# Editing a minibinder against ribosome maturation factor RimP

The target is ribosome maturation factor RimP from the Bacteroidota/Chlorobiota group.

Target sequence: MASDTSLDTRIERHARDVLGNDELFVVGISIRGQKGSRLIEIFVDGDQGVGVKDLARISRELAFILEAEDIVKGKYHLNVSTPGAERAFLLERQYQRHVGKKLDLLVVDEDGHISVEGENLGVTDGVLRVRTSSNESMEIPLERISKAQIILPW

Starting minibinder: GEYVALFEYEPSDGDPDELRFIGIYPDGGIVVSAPFLALFEDEDDLDELEEIVEAYIDNGEPTPEEFDEAARRLAERVDAKRRARRR

Predicted structure:
């Protein structure tokens, strides 16, 4: 009955299992290369942040599972990462994690795409609230946001 | 992208095919290889690594060279402890 699962899906599921709680979450997975030379990158964030100790635990536990179950055939490299500003938000909880941060948003409107910059005030019922430089609040449905990323202060 | 800080480590008895590194991107993102993290068996040593990384990201004051020196000193100490336990 169970359908065949892609390598990406299997690794992502194991990564989620390793996290084991609601405070850490997988942002994404990158698998590059081919059998015998794969590079696997797991991108993790957390509701209260994620530190090097979290990455160490995740790496250790996931590496154990990958080896024990021989999931990735041949040589491979495993990296664990936190998302950088260049990696656009993919998940609603990333907005909640980064309340207070300044965002650069690309919003789809009937006239095309517009850029919006402002402080992330959080998401409620699928709607992001942003405080603009003019200190006004905007409400933007998440489905209208085609790209969101943090603007670093430096 | 390019790293603003990159530390690579080669232990004396390590597998040369394993890459051991930690990198920091301009936007504060971190990437760490599993073999690098595997060197750290002690929670206190992971605490120290975390402090070094956070100081660099938060303050921007340690130069890449100072980051490299701190990371190298820690890695060498951790590796020495690991080798001593195996003997």
């Amino acid at each position: 009955m169970a359908s065949d699962t892609s390598l990406d899906t299997r690794i992502e599921r194991h990564a989620r299992d390793v996290l084991g709680n609601d405070e850490l979450f997988v942002v994404g997975i990158s698998i590059r290369g081919q059998k015998g030379s794969r590079l696997i990158e797991i991108f993790v964030d957390g509701d209260q942040g994620v530190g090097v100790k979290d990455l160490a635990r995740i790496s250790r536990e996931l590496a154990f599972i990958l080896e024990a179950e021989d999931i990735v055939k041949g040589k491979y490299h495993l990296n664990v990462s936190t998302p950088g500003a260049e990696r656009a938000f993919l998940l609603e909880r990333q907005y909640q994690r980064h309340v207070g941060k300044k965002l650069d948003l690309l919003v789809v409107d009937e006239d095309g795409h517009i850029s919006v910059e402002g402080e992330n005030l959080g998401v409620t019922d699928g709607v992001l609230r942003v405080r603009t430089s003019s200190n006004e609040s905007m409400e933007i449905p998440l489905e209208r946001i085609s790209k969101a990323q943090i603007i670093l202060p430096w | 992208g390019e790293y603003v800080a990159l530390f690579e480590y080669e232990p004396s008895d390590g597998d040369p095919d394993e890459l051991r590194f930690i990198g920091i991107y301009p936007d504060g993102g971190i990437v760490v290889s599993a073999p690098f993290l595997a060197l750290f068996e002690d929670e206190d040593d992971l605490d120290e690594l975390e402090e070094i990384v956070e100081a660099y990201i938060d303050n921007g004051e340690p130069t890449p060279e100072e980051f490299d020196e701190a990371a190298r000193r820690l890695a060498e100490r951790v590796d020495a402890k690991r080798r001593a336990r195996r003997r």

All structures and binding effects described here are computed, and none has been measured.

## Round 1: I30V

Binder I30, in the third strand, hydrogen-bonds through its backbone to target T82. Shortening it to valine is predicted to be strongly deleterious, and the variant has no reliable placement on the target. Valine keeps the same backbone groups and the β-branching that suits a strand, so the contacts do not explain so large an effect. The starting sequence remains the working design.

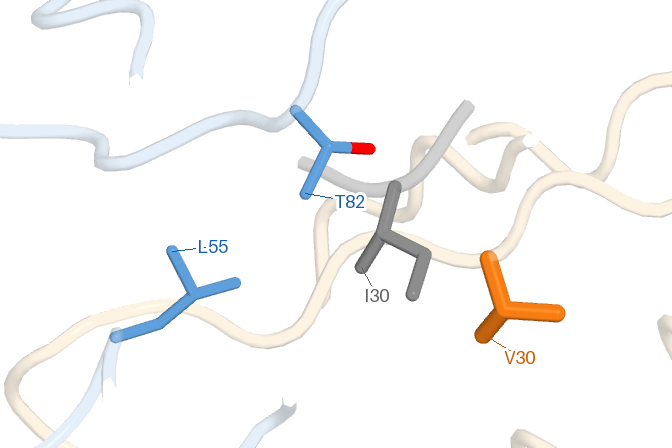
I30V laid onto the earlier pose near target L55 and T82, with the old side chain gray, the new one orange and target residues blue. In every panel, a dashed line is a polar contact in that particular model; the text follows the consensus of the predictions, so the two can differ.

## Round 2: E50Q and V53L

Both edits lie in the binder's second helix. E50 hydrogen-bonds to the backbone of target V52 and rests against that residue, which binder V53 also contacts. With the pair in place, the modelled interface improves, and this variant becomes the working design.

Q50 preserves both interactions without the negative charge, while L53 only grazes target V52. Binder L46 gains contact with V52, and binder D47 stops packing against target K53. A neutral amide may be easier to bury beside a hydrophobic residue, or the helix may seat better, but the two edits' contributions cannot be separated.

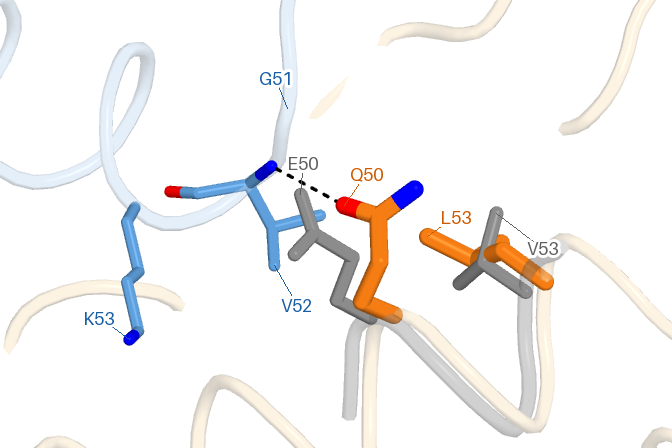
E50Q and V53L beside target G51, V52 and K53.

## Round 3: Q50K

Binder Q50, which lies against target V52 and hydrogen-bonds to its backbone, is changed to lysine. This edit is expected to hurt badly and is dropped. No dependable binding mode emerges. Glutamate and glutamine both carry an oxygen that can accept a backbone hydrogen bond; lysine probably fails because it lacks one and brings positive charge near target K53.

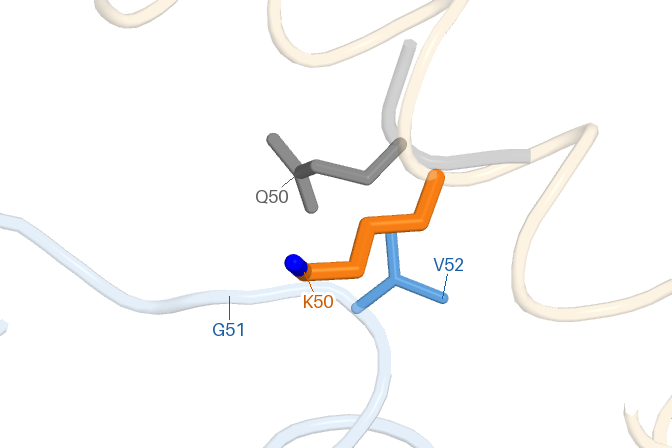
Q50K next to target G51 and V52.

## Round 4: P26R

P26 sits in the loop before the binder's third strand, in light contact with target L152 and W154. With arginine here, the modelled interface deteriorates sharply, so proline stays. The variant's position on the target is uncertain. Since proline contributes little direct contact, its value may lie in restricting the backbone and shaping the turn.

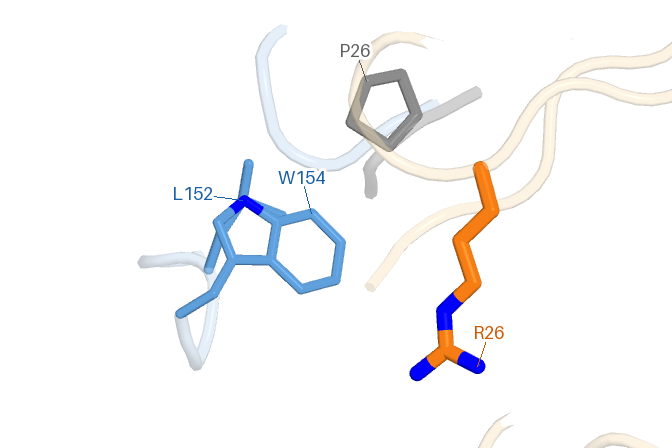
P26R laid onto the earlier pose, with target L152 and W154.

## Round 5: L37F

Binder L37, in the first helix, lies against target L55 and A56. Phenylalanine is predicted to be neutral, and the working design keeps leucine. F37 retains both contacts and also reaches target S59, while binder D27 comes close to the like-charged target E86. The site apparently has room for a larger hydrophobic group, though the extra contact brings no net predicted gain.

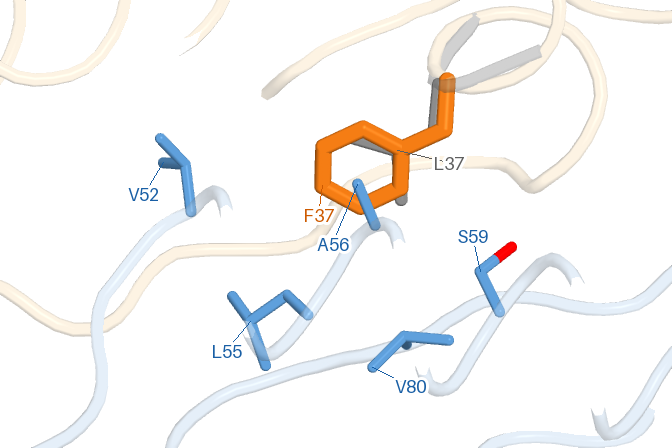
L37F among target V52, L55, A56, S59 and V80.

## Round 6: D17Y and F21L

Binder D17 forms a salt bridge from a loop to target K75, and binder F21, in the second strand, covers target N79. Together, the edits are expected to hurt severely, and neither is kept. The complex cannot be modelled with confidence. Tyrosine removes the charge that pairs with K75, and leucine offers N79 a smaller surface than an aromatic ring; either loss, or both, could be responsible.

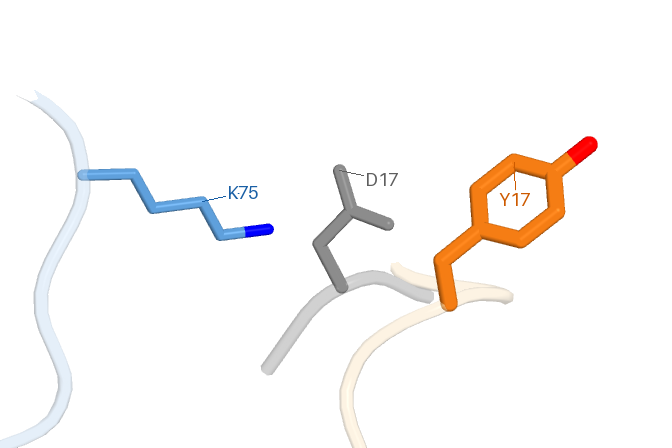
D17Y beside target K75.

## Round 7: G29S

Binder G29, in the third strand, makes only glancing contact with target T82, P83 and G84. Serine is predicted to be deleterious, and glycine is retained. S29 still brushes T82 and P83 but no longer G84, and binder V31 loses its contact with target S81. Even a small side chain may disturb the close approach of the two backbones here.

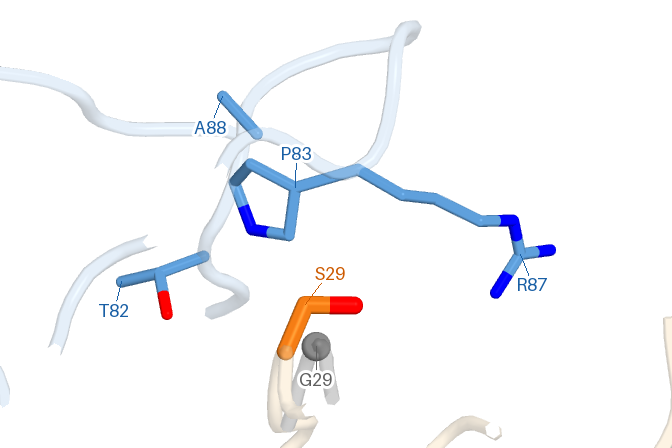
G29S, with the old binder laid onto the new pose, near target T82, P83, R87 and A88.

## Round 8: I30G

In the working design, binder I30 rests on target L55 as well as making its backbone hydrogen bonds to target T82. The modelled interface deteriorates greatly when it becomes glycine, and the edit is discarded. No credible arrangement of the complex remains. Glycine removes the hydrophobic side chain and makes the backbone more flexible, which plausibly loosens the strand that pairs with the target.

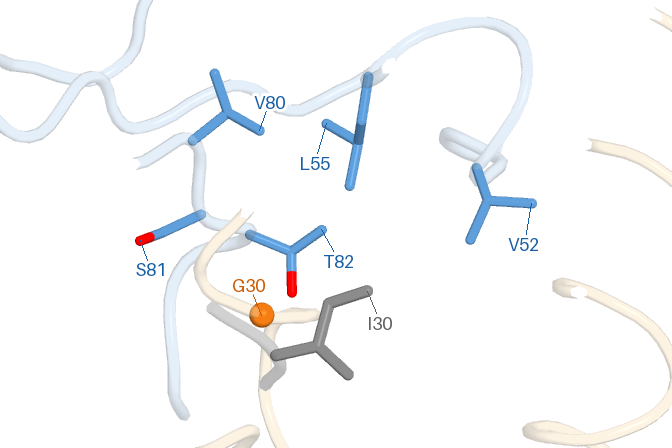
I30G laid onto the earlier pose, with target V52, L55, V80, S81 and T82.

## Round 9: I30V and D68I

Valine again replaces binder I30, the partner of target L55 and T82, now alongside an edit at binder D68, a third-helix residue with no consistent target contact. The combination is predicted to be neutral and is not carried forward.

V30 keeps the hydrogen bonds to T82 but loses L55, and I68 makes no persistent contact either. Binder D27 again nears target E86. Valine is therefore tolerated in this setting, unlike in round 1. The difference could come from D68I or from the round 2 edits, and the contacts do not settle which.

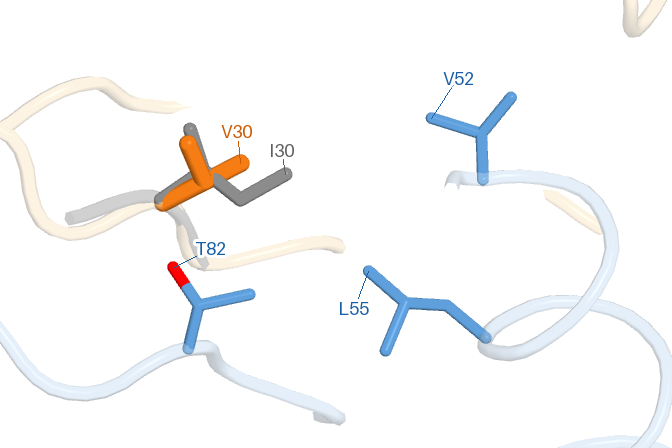
I30V near target V52, L55 and T82.

## Round 10: E43W

Binder E43, in the second helix, forms a salt bridge with target K53. Tryptophan is expected to hurt considerably, so the working design is unchanged. The variant finds no well-defined position on the target. The likely cause is the loss of the negative partner for K53, perhaps compounded by a bulky ring at a polar site.

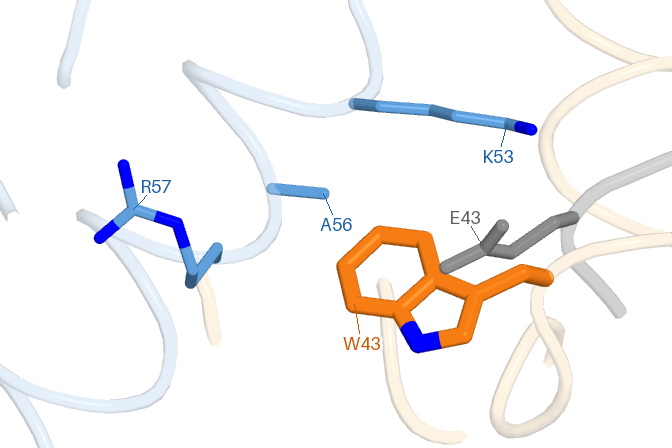
E43W facing target K53, A56 and R57.

## Round 11: D27K

From its loop, binder D27 contacts target G84, A85 and L152 and hydrogen-bonds to the backbone of target A85 and E86. Reversing its charge is predicted to be highly deleterious, and aspartate stays. The lysine variant cannot be placed reliably. Although lysine might seem a good match for the acidic E86, a short hydrogen-bond acceptor probably suits the backbone of this target loop better.

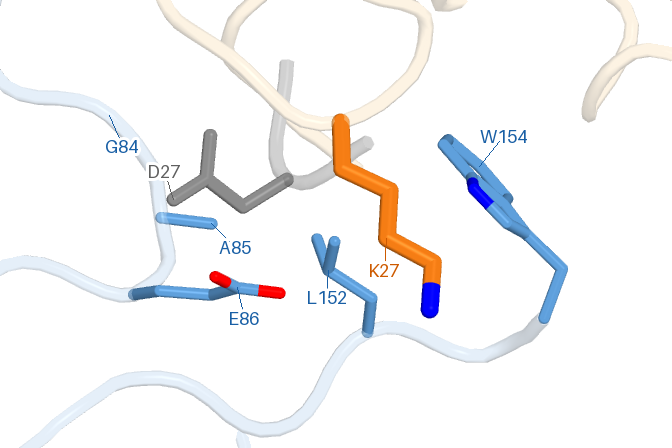
D27K with target G84, A85, E86, L152 and W154.

## Round 12: E43Q and L46I

These edits sit a turn apart in the binder's second helix, where E43 pairs with target K53 and L46 lies across target V52, K53 and A56. The modelled interface deteriorates markedly, and both are dropped. The resulting complex is too uncertain to assign contacts. Glutamine cannot form the salt bridge, which echoes round 10, but β-branched isoleucine also changes the packing shape and favors helices less than leucine. Neither edit can be singled out.

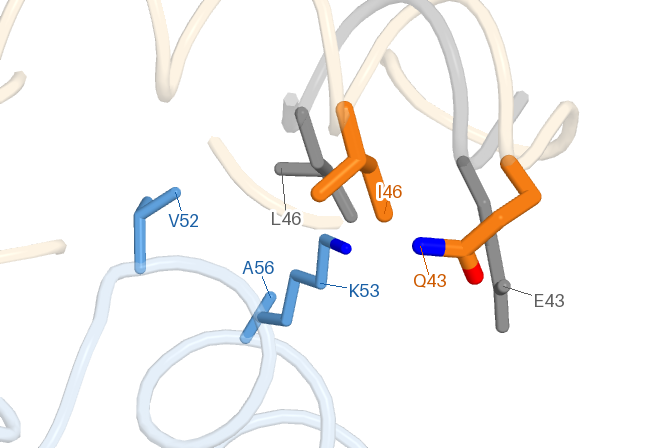
L46I and E43Q against target V52, K53 and A56.

## Round 13: D27Y and V32L

Binder D27 engages target G84, A85, E86 and L152, while binder V32, in the third strand, pairs backbone to backbone with target V80. This pair of edits is expected to hurt greatly and is set aside. No trustworthy binding mode results. Tyrosine, like lysine in round 11, removes the compact carboxylate. Leucine may also suit the strand less well than valine, so the cause remains ambiguous.

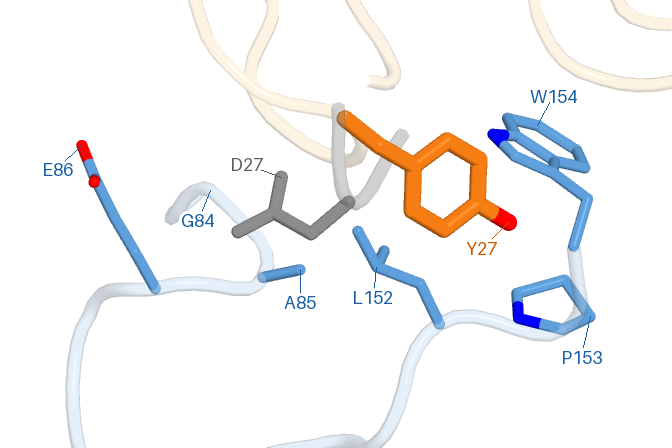
D27Y with target G84, A85, E86, L152, P153 and W154.

## Round 14: A34L

Binder A34, in the first helix, touches target L78 and shares a backbone hydrogen bond with it. Leucine is predicted to be strongly deleterious, and alanine is kept. L34 preserves both interactions and adds contact with target S59, while the backbone of binder F40 gains a hydrogen bond to target R60. These contacts do not explain the decline, although the larger side chain may strain a close fit.

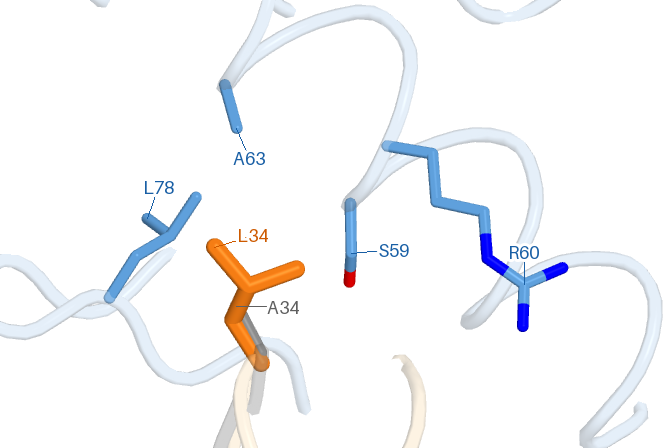
A34L among target S59, R60, A63 and L78.

## Round 15: Y25R

Binder Y25, in the second strand, makes only marginal contact with target E41. Arginine is predicted to be beneficial, and the variant becomes the working design.

R25 hydrogen-bonds to the backbone of target T82. Binder V4, I24 and I57 all gain contact with target W154, while binder V31 loses target S81. The long, hydrogen-bond-donating side chain probably adds an anchor beside the paired strands. The hydrophobic contacts around W154 may also contribute, though how the edit brings them about is unclear.

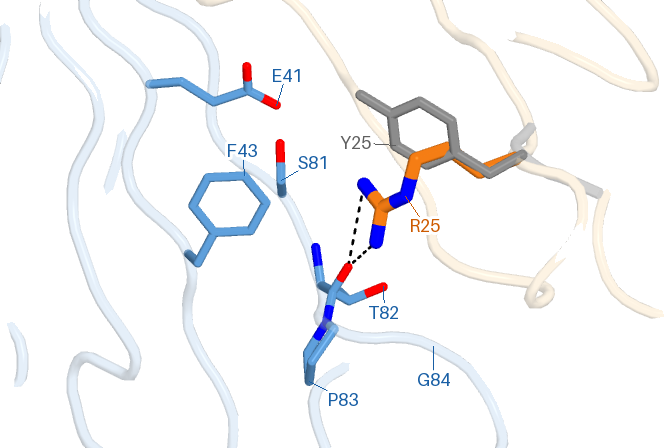
Y25R, with the old binder laid onto the new pose, near target E41, F43, S81, T82, P83 and G84.

## What the predictions favor for RimP

The best design carries Y25R, E50Q and V53L. Its modelled interface is confident and much improved over that of the starting design.

Final sequence: GEYVALFEYEPSDGDPDELRFIGIRPDGGIVVSAPFLALFEDEDDLDELQEILEAYIDNGEPTPEEFDEAARRLAERVDAKRRARRR

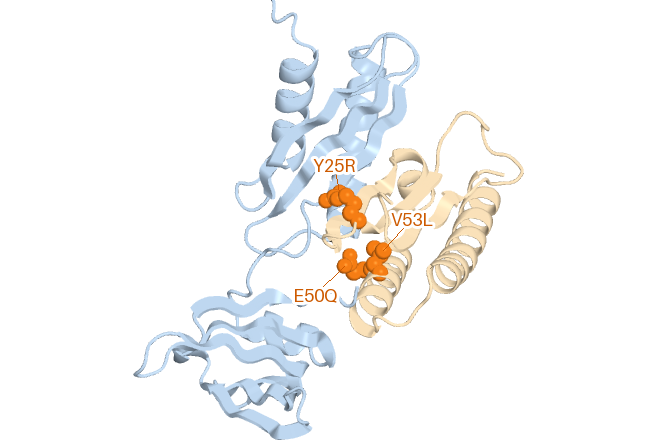
The whole final complex, with the target pale blue, the binder pale orange and side chains that differ from the start as orange spheres.

The predictions favor a binder that pairs backbone to backbone with the target's strand, with binder I30, V32 and A34 meeting target T82, V80 and L78. Isoleucine is the safest choice at binder position 30, where valine is tolerated in only one of two settings and glycine is strongly disfavored. Binder G29 and A34 are best left small. Beside this pairing, binder R25 reaches the backbone of target T82, and the P26–D27 turn meets target W154 and A85; both turn residues are best preserved.

On the target's helix, V52, L55 and A56 are covered by hydrophobic side chains at binder positions 37, 46 and 49, with leucine or phenylalanine acceptable at 37. Binder position 50 favors a hydrogen-bond acceptor such as glutamine over lysine. Target W154 is met by binder V4, I24, Y56 and I57, and target N79 by binder F21 and V31.

Target lysines are matched by acidic binder residues: K53 by E43 and D47, K75 by D17, and K101 by D58. Every variant that removes the charge at binder position 17, 27 or 43 is predicted to be much worse, although several carry a second edit. The predictions argue against losing those carboxylates and against adding bulk merely to gain contacts.